# Side-chain swaps in a nanobody modelled against a Spirochaetales HAD-IA hydrolase

The surface covered by the starting nanobody lay mostly toward the C-terminal end of the target, a HAD-IA family hydrolase from Spirochaetales. It comprised an arginine-bearing strand and loop, a neighbouring helix with both hydrophobic and charged side chains, and an adjacent turn into another helix. All structures and effects on binding described here were computed rather than measured.

Target sequence: MKKPISLLALDYGGVVVGFIQDEDLEAMSRLAGLDYPTFTERYWKHRSDFDRDRYTLDEYWQLVTGEKNPPVDALASLDLAGWSRVDRKIIRWAEGLKERGLKLALLSNMATPTYEALQKDEHWPTFFDYYIISGVLKVNKPDGAIYEHLIAVSDTKPSEILFIDDLMRNVQTAQAAGMHAIRYRGMDVLKCILKDEYPSLV

Starting nanobody: QVQLQESGGGLVQAGGSLRLSCAASGSTFPILFMGWYRQAPGKEREFVAAIIEGDYKLYADSVKGRFTISRDNAKNTVYLQMNSLKPEDTAVYYCAVEVDDEDDRQYWGQGTQVTVSS

The predicted pose of the binder on its target:
């Protein structure tokens, strides 16, 4: 007997939108006046703390660039653009499930200033019932607390939640919290897994 | 850096068979995903088959029953046995591999041409 899924939770970056690409990071490195490897290392080094609101927007870019007064607005704009390539296939699939009665949640590691800026974008997905944002909660995936928050606010048993994320560590931690989870590798691969394991969600 | 080398492509008559190989080198991390995508002229790249964590095999509907994926973990090599080939299988076939590192990064081969003639 298959347990019904009643909530779909999606990651944002790398799932709803494409992952930031090398050319986006190269553009930011040139603006920052840093070589690409140095910029990229610092960009990711400080990202987890930025995503849980440990730093302000200004402080994050100060740490990445090593400058007292970096071009924060320009860097933030390029960064936002790098995470703005919408995956229409997964959105259409998610919208179809919502029409069939599933609850939808966005579960994203994302700083509050990024979240606020994205909400002003015309492509921001407004169809989610729950927005679980690490910056607002001050805790990131794969910390179990963020999954417990999703379970609590949605009033949904973990065994009825399917979580989709492009990072294996986040998938494994969701599974440890009792949720179903799939590593996202594009819609074609997801459909193959769904046909085998969750045929009602196809 | 992981590097991928595809081989085994070529020209074959409809109904024939080919076996593709993809050898991954340069990784010290376990491999999470080894798979094949294909792209025909003027079309988007599409998924063909993969082996993911736990030796779980996936196939696109268009190839299920005709293609068989396998791997040799000692050689970090994935194989695609393509039987009962059809002209619509004509494409450049790309190997893709993901390693279990902190970025879960995916790597792509340069592609190998498969042409199925009527």

Residues are numbered sequentially along each chain, without an antibody numbering scheme. At the outset, binder Glu98 and Asp104 paired with target Arg183, while binder Phe33, Glu53 and Glu98 met target Arg185. Binder Phe47, Tyr56, Leu58 and Asp61 lined the target helix running from Asp188 to Glu197. Each step applied one or more swaps to the incumbent, the best design up to that point, and was compared with it.

## The arginine pair and the adjoining helix

Step 1 made E98D in CDR3, which was predicted to strengthen binding. Glu98 had formed salt bridges with target Arg183 and Arg185 and rested against the latter. Asp98 kept the bridges and lay against both arginines, while binder Ile52 gained contact with target Ile193. The shorter acid may have allowed a closer fit without sacrificing charge. This variant became the incumbent.

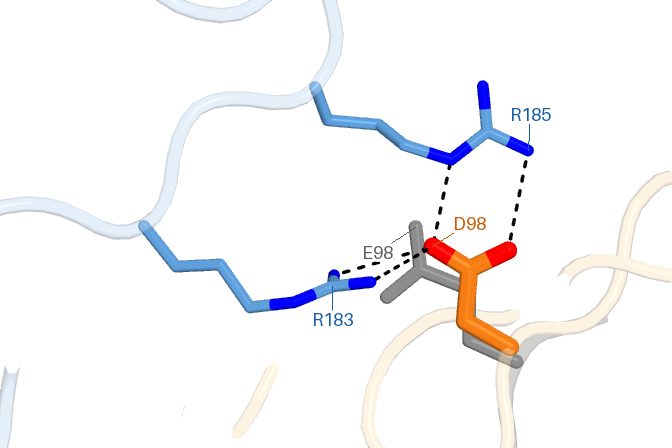
Binder swap E98D beside target Arg183 and Arg185, with the old side chain in gray, the new one in orange and target residues in blue. These views use one predicted model apiece and draw its polar contacts as dashes; the description keeps to bonds found in a majority of the models.

Step 2 introduced F33N in CDR1, and the resulting binder was probably much weaker than the incumbent. Phe33 had lain against target Arg185 and Val189, whereas the Asn33 variant could not be placed reliably on the target. A small polar amide presumably could not replace a broad ring against arginine and valine. Phe33 stayed.

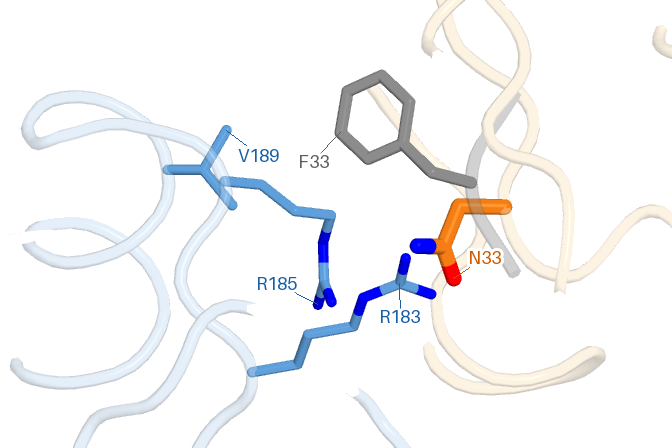
Binder swap F33N with target Arg183, Arg185 and Val189.

In step 3, the D98N variant showed far poorer predicted binding. Asp98 had bridged target Arg183 and Arg185, and with asparagine no dependable binding arrangement emerged. Because the two side chains are nearly the same size, the result pointed to a need for negative charge here. Asp98 was retained.

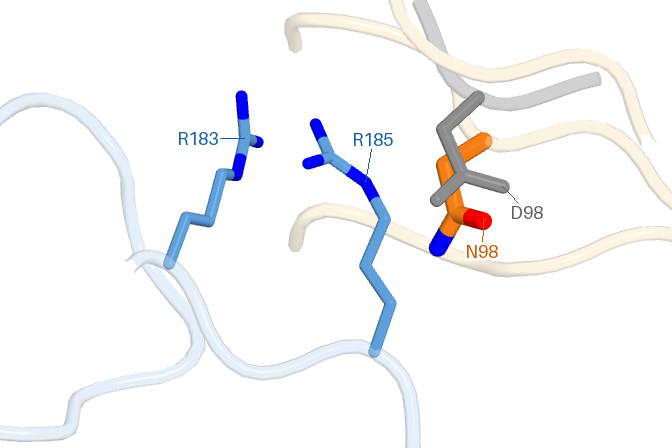
Binder swap D98N with target Arg183 and Arg185.

Once F33Y was made in step 4, the binder was expected to grip the target much more loosely. The swap only added a hydroxyl to the ring that touched target Arg185 and Val189, yet the complex became uncertain. The site may have lacked room or a hydrogen-bonding partner for that group, and the swap was dropped.

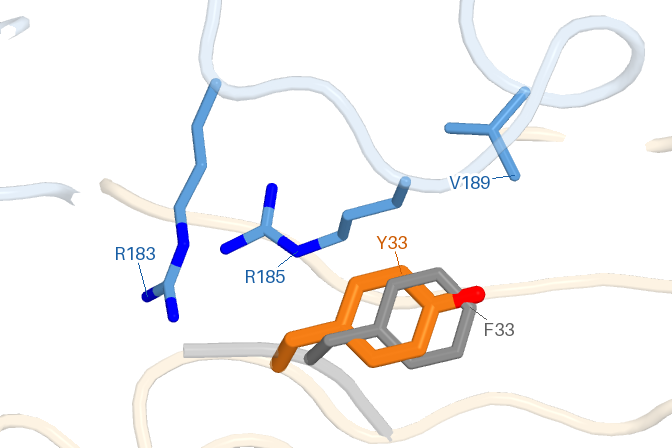
Binder swap F33Y with target Arg183, Arg185 and Val189.

Step 5 tested Q106Y in CDR3, which in the model probably impaired recognition of the target. Both Gln106 and Tyr106 leaned on target Arg185, so the contacts did not explain the decline. The incumbent stood.

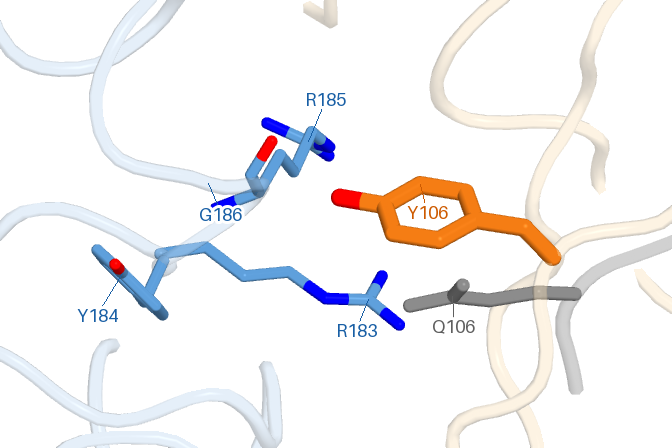
Binder swap Q106Y with target Arg183, Tyr184, Arg185 and Gly186.

Step 6 made L58F in CDR2, and on this prediction binding would be much weaker. Leu58 had fitted against target Cys192 and Ile193 on the helix, but the Phe58 variant had no well-defined placement. Since both residues are hydrophobic, the larger, rigid ring was the likelier problem. Leu58 was kept.

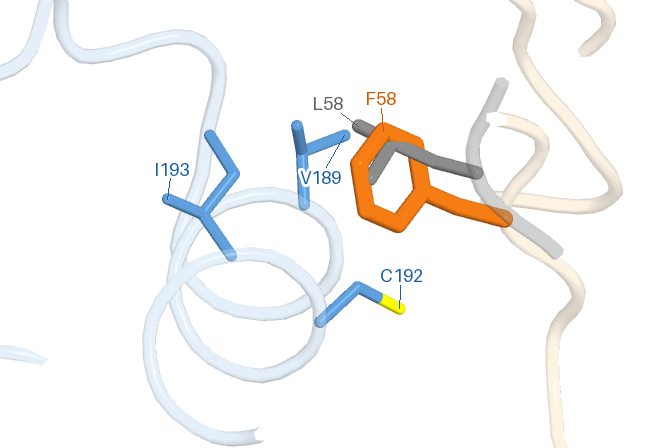
Binder swap L58F with target Val189, Cys192 and Ile193.

## The CDR3 loop and the surrounding contacts

Carrying D103F in step 7, the nanobody was probably a stronger binder than the incumbent. Asp103 in CDR3 had only grazed target Leu167, whereas Phe103 settled against target Phe19 and Trp44. Replacing a little-used charge with a ring apparently let the loop bury an aromatic patch. The swap was carried forward alongside E98D.

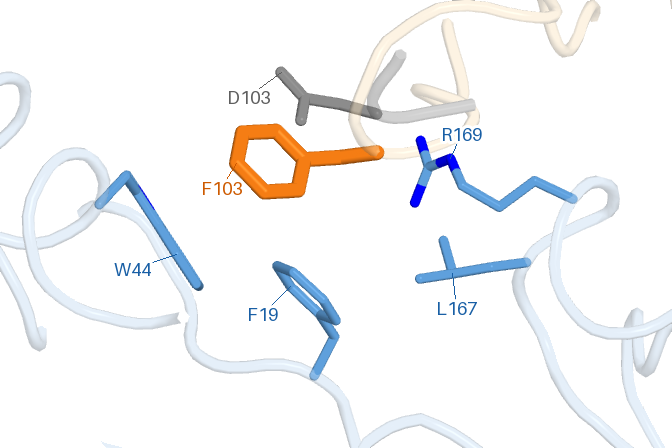
Binder swap D103F with target Phe19, Trp44, Leu167 and Arg169.

Step 8 combined F33I, I52F, D104E and Q106W, and the variant showed far poorer computed binding. In the incumbent, Phe33 and Gln106 touched target Arg185, Phe33 also reached Val189, and Ile52 touched Ile193. Binder Asp104 lay against target Leu167, hydrogen-bonded to the Met168 backbone, and held Arg183 through a salt bridge and its own backbone. No trustworthy complex was obtained after the swaps. Reshaping so many fitted side chains may have been too disruptive, but none could be blamed individually, and the set was discarded.

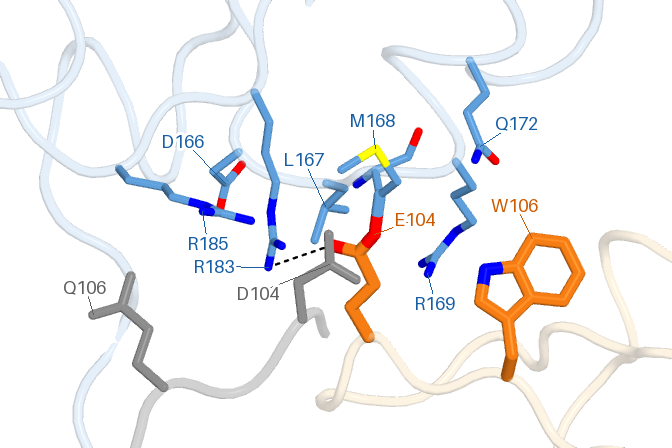
Binder swaps D104E and Q106W with target Asp166, Leu167, Met168, Arg169, Gln172, Arg183 and Arg185.

With F33L, L58P, Y59T and D104T made together in step 9, the binder was expected to hold the target more loosely. Leu33 kept target Arg185 but lost Val189, Pro58 kept Cys192 but lost Ile193, and position 59 still only brushed Cys192. Thr104 retained contact with target Leu167 and the Met168 backbone, but merely rested on Arg183 without the former salt bridge or backbone hydrogen bond. Binder Glu102 also lost its backbone hydrogen bond to target Arg169. New contacts from binder Tyr56 to target Ile193 and the Cys192 backbone apparently did not compensate. The individual effects could not be separated, and the incumbent remained.

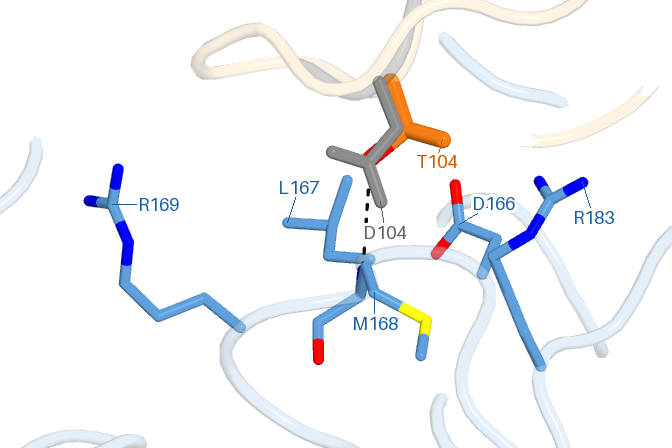
Binder swap D104T with target Asp166, Leu167, Met168, Arg169 and Arg183.

Step 10 introduced Q106R, which according to the model probably left recognition intact. Arg106 scarcely reached target Arg185, on which Gln106 had rested. Arg185 also lost its hydrogen bond from binder Tyr37 and its contacts with Asp98, but gained contact with binder Ile52 and a salt bridge with Glu53. This exchange of partners seemed roughly even, and the swap was not adopted at this step.

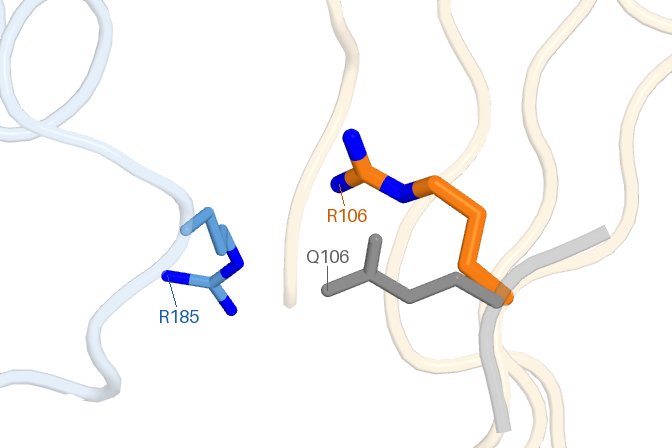
Binder swap Q106R with target Arg185.

Step 11 made F33M, which was predicted to weaken binding. Met33 only skimmed target Arg185 and no longer met Val189, and binder Tyr37 and Gln106 lost their contacts with Arg185. Together with the asparagine and tyrosine results, this suggested that the site preferred a flat, wholly nonpolar ring. Phe33 was retained.

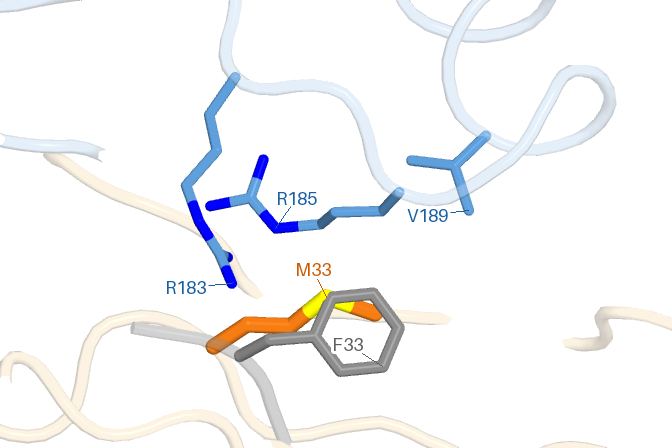
Binder swap F33M with target Arg183, Arg185 and Val189.

## The CDR2 flank and the interface rim

Carrying Y59M in step 12, the nanobody probably bound about as well as the incumbent. Tyr59 and Met59 in CDR2 each made only glancing contact with target Cys192, consistent with a peripheral position. Binder Tyr56 gained a hydrogen bond to target Glu197 without evident benefit, and the incumbent was unchanged.

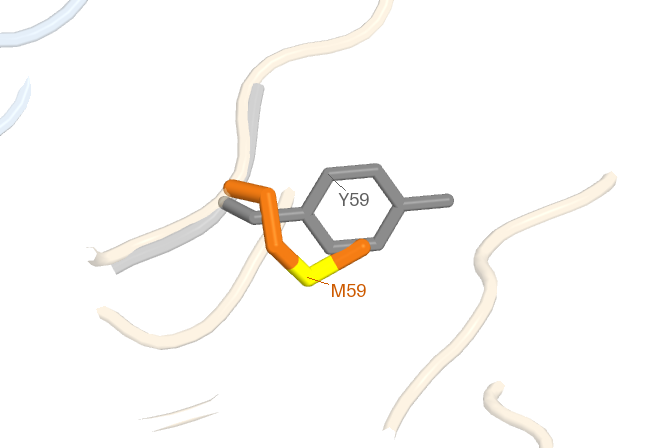
Binder swap Y59M, with no target residue close enough to be drawn.

In step 13, the D101L variant showed poorer predicted binding. Asp101 in CDR3 had been in marginal contact with target Arg169, and Leu101 found no lasting partner. Elsewhere, binder Leu32 and Asp98 no longer nestled against target Arg183, Tyr37 lost its hydrogen bond to Arg185, and binder Asp104 approached the like-charged target Asp166. Binder Glu53 gained a salt bridge with target Arg185, and Tyr56 a hydrogen bond to Glu197. The net loss may have been indirect, arising from a shift of the loop. Asp101 stayed.

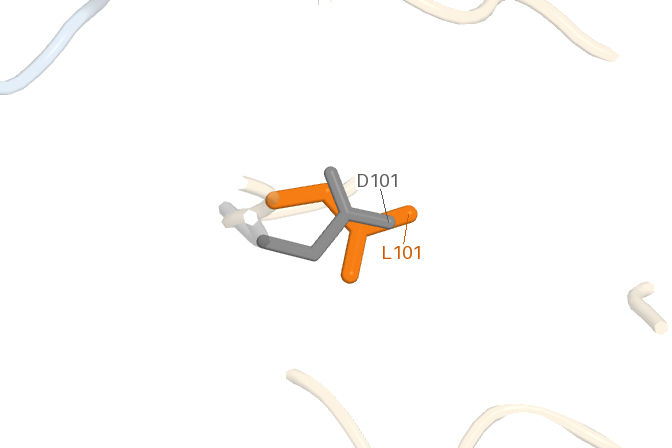
Binder swap D101L, with no target residue near enough to appear.

Once F29G, Y56R, R105T and Q106R were made in step 14, the binder was expected to grip the target more tightly. Positions 29 and 105 had no persistent target contact before or after. Tyr56 had lain against target Asp196 and hydrogen-bonded to it, whereas Arg56 formed salt bridges with Asp196 and Glu197 and rested on the latter. Arg106 again drew away from target Arg185, which gained binder Ile52 and Glu53 as partners while losing the Tyr37 hydrogen bond and close packing with Asp98. Binder Phe33 lost contact with target Val189. Charge pairing at the acidic end of the helix was a plausible source of the gain, although Y56R was never tested alone. All four swaps entered the incumbent.

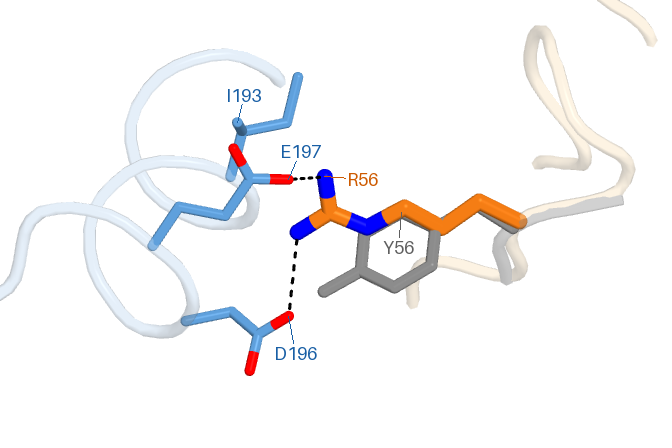
Binder swap Y56R with target Ile193, Asp196 and Glu197.

Step 15 tested Y59S, which in the model probably left recognition essentially as it was. Ser59, like Tyr59, only brushed target Cys192, again suggesting that this side chain contributed little. Tyr59 was kept.

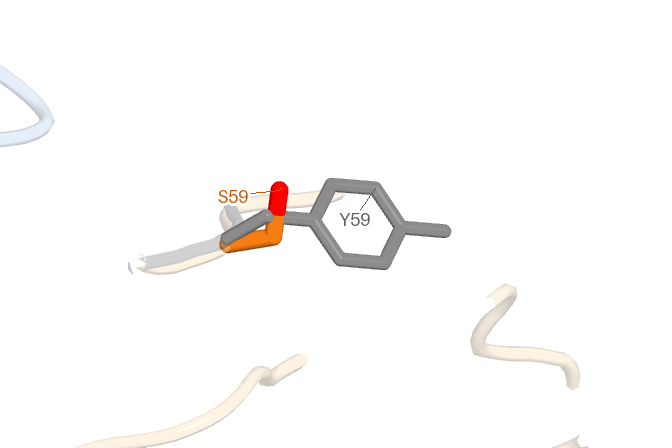
Binder swap Y59S, with no target residue within drawing range.

## The resulting interface

The best design was that of step 14, carrying F29G, Y56R, E98D, D103F, R105T and Q106R. It was predicted to bind far better than the starting nanobody, with a confidently modelled interface.

Final nanobody: QVQLQESGGGLVQAGGSLRLSCAASGSTGPILFMGWYRQAPGKEREFVAAIIEGDRKLYADSVKGRFTISRDNAKNTVYLQMNSLKPEDTAVYYCAVDVDDEFDTRYWGQGTQVTVSS

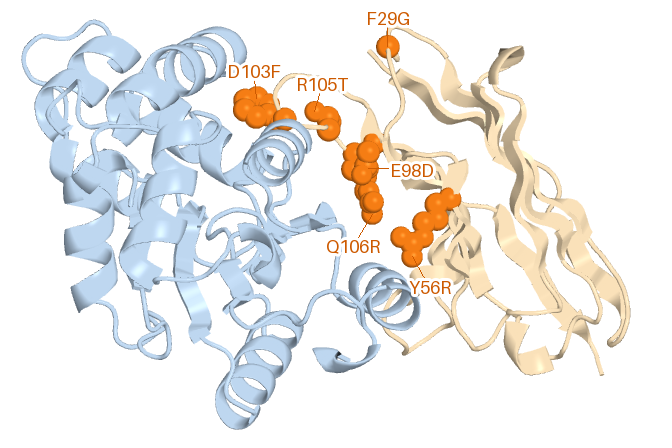
The whole final complex, with the target in pale blue, the binder in pale orange and side chains that differ from the start as orange spheres.

The predictions favored acids around the target's arginines: a short aspartate at binder position 98, with Asp104 also holding Arg183 and Glu53 pairing with Arg185. They favored phenylalanine at binder position 33 against target Arg185 and at 103 against target Phe19 and Trp44. Along the helix, the preferred design placed binder Leu58 on target Cys192 and Ile193 and, with less direct evidence, Arg56 opposite Asp196 and Glu197. Binder Leu32 on target Met168, Phe47 on Val189 and Cys192, and the salt bridges from binder Glu44 and Asp61 to target Lys89 and Lys195 were present at both start and finish but were never varied.

Position 59 tolerated methionine or serine, and position 106 tolerated arginine. The predictions argued against neutralizing binder Asp98, replacing Phe33 even with tyrosine, enlarging Leu58 to phenylalanine, or placing leucine at 101 or tyrosine at 106.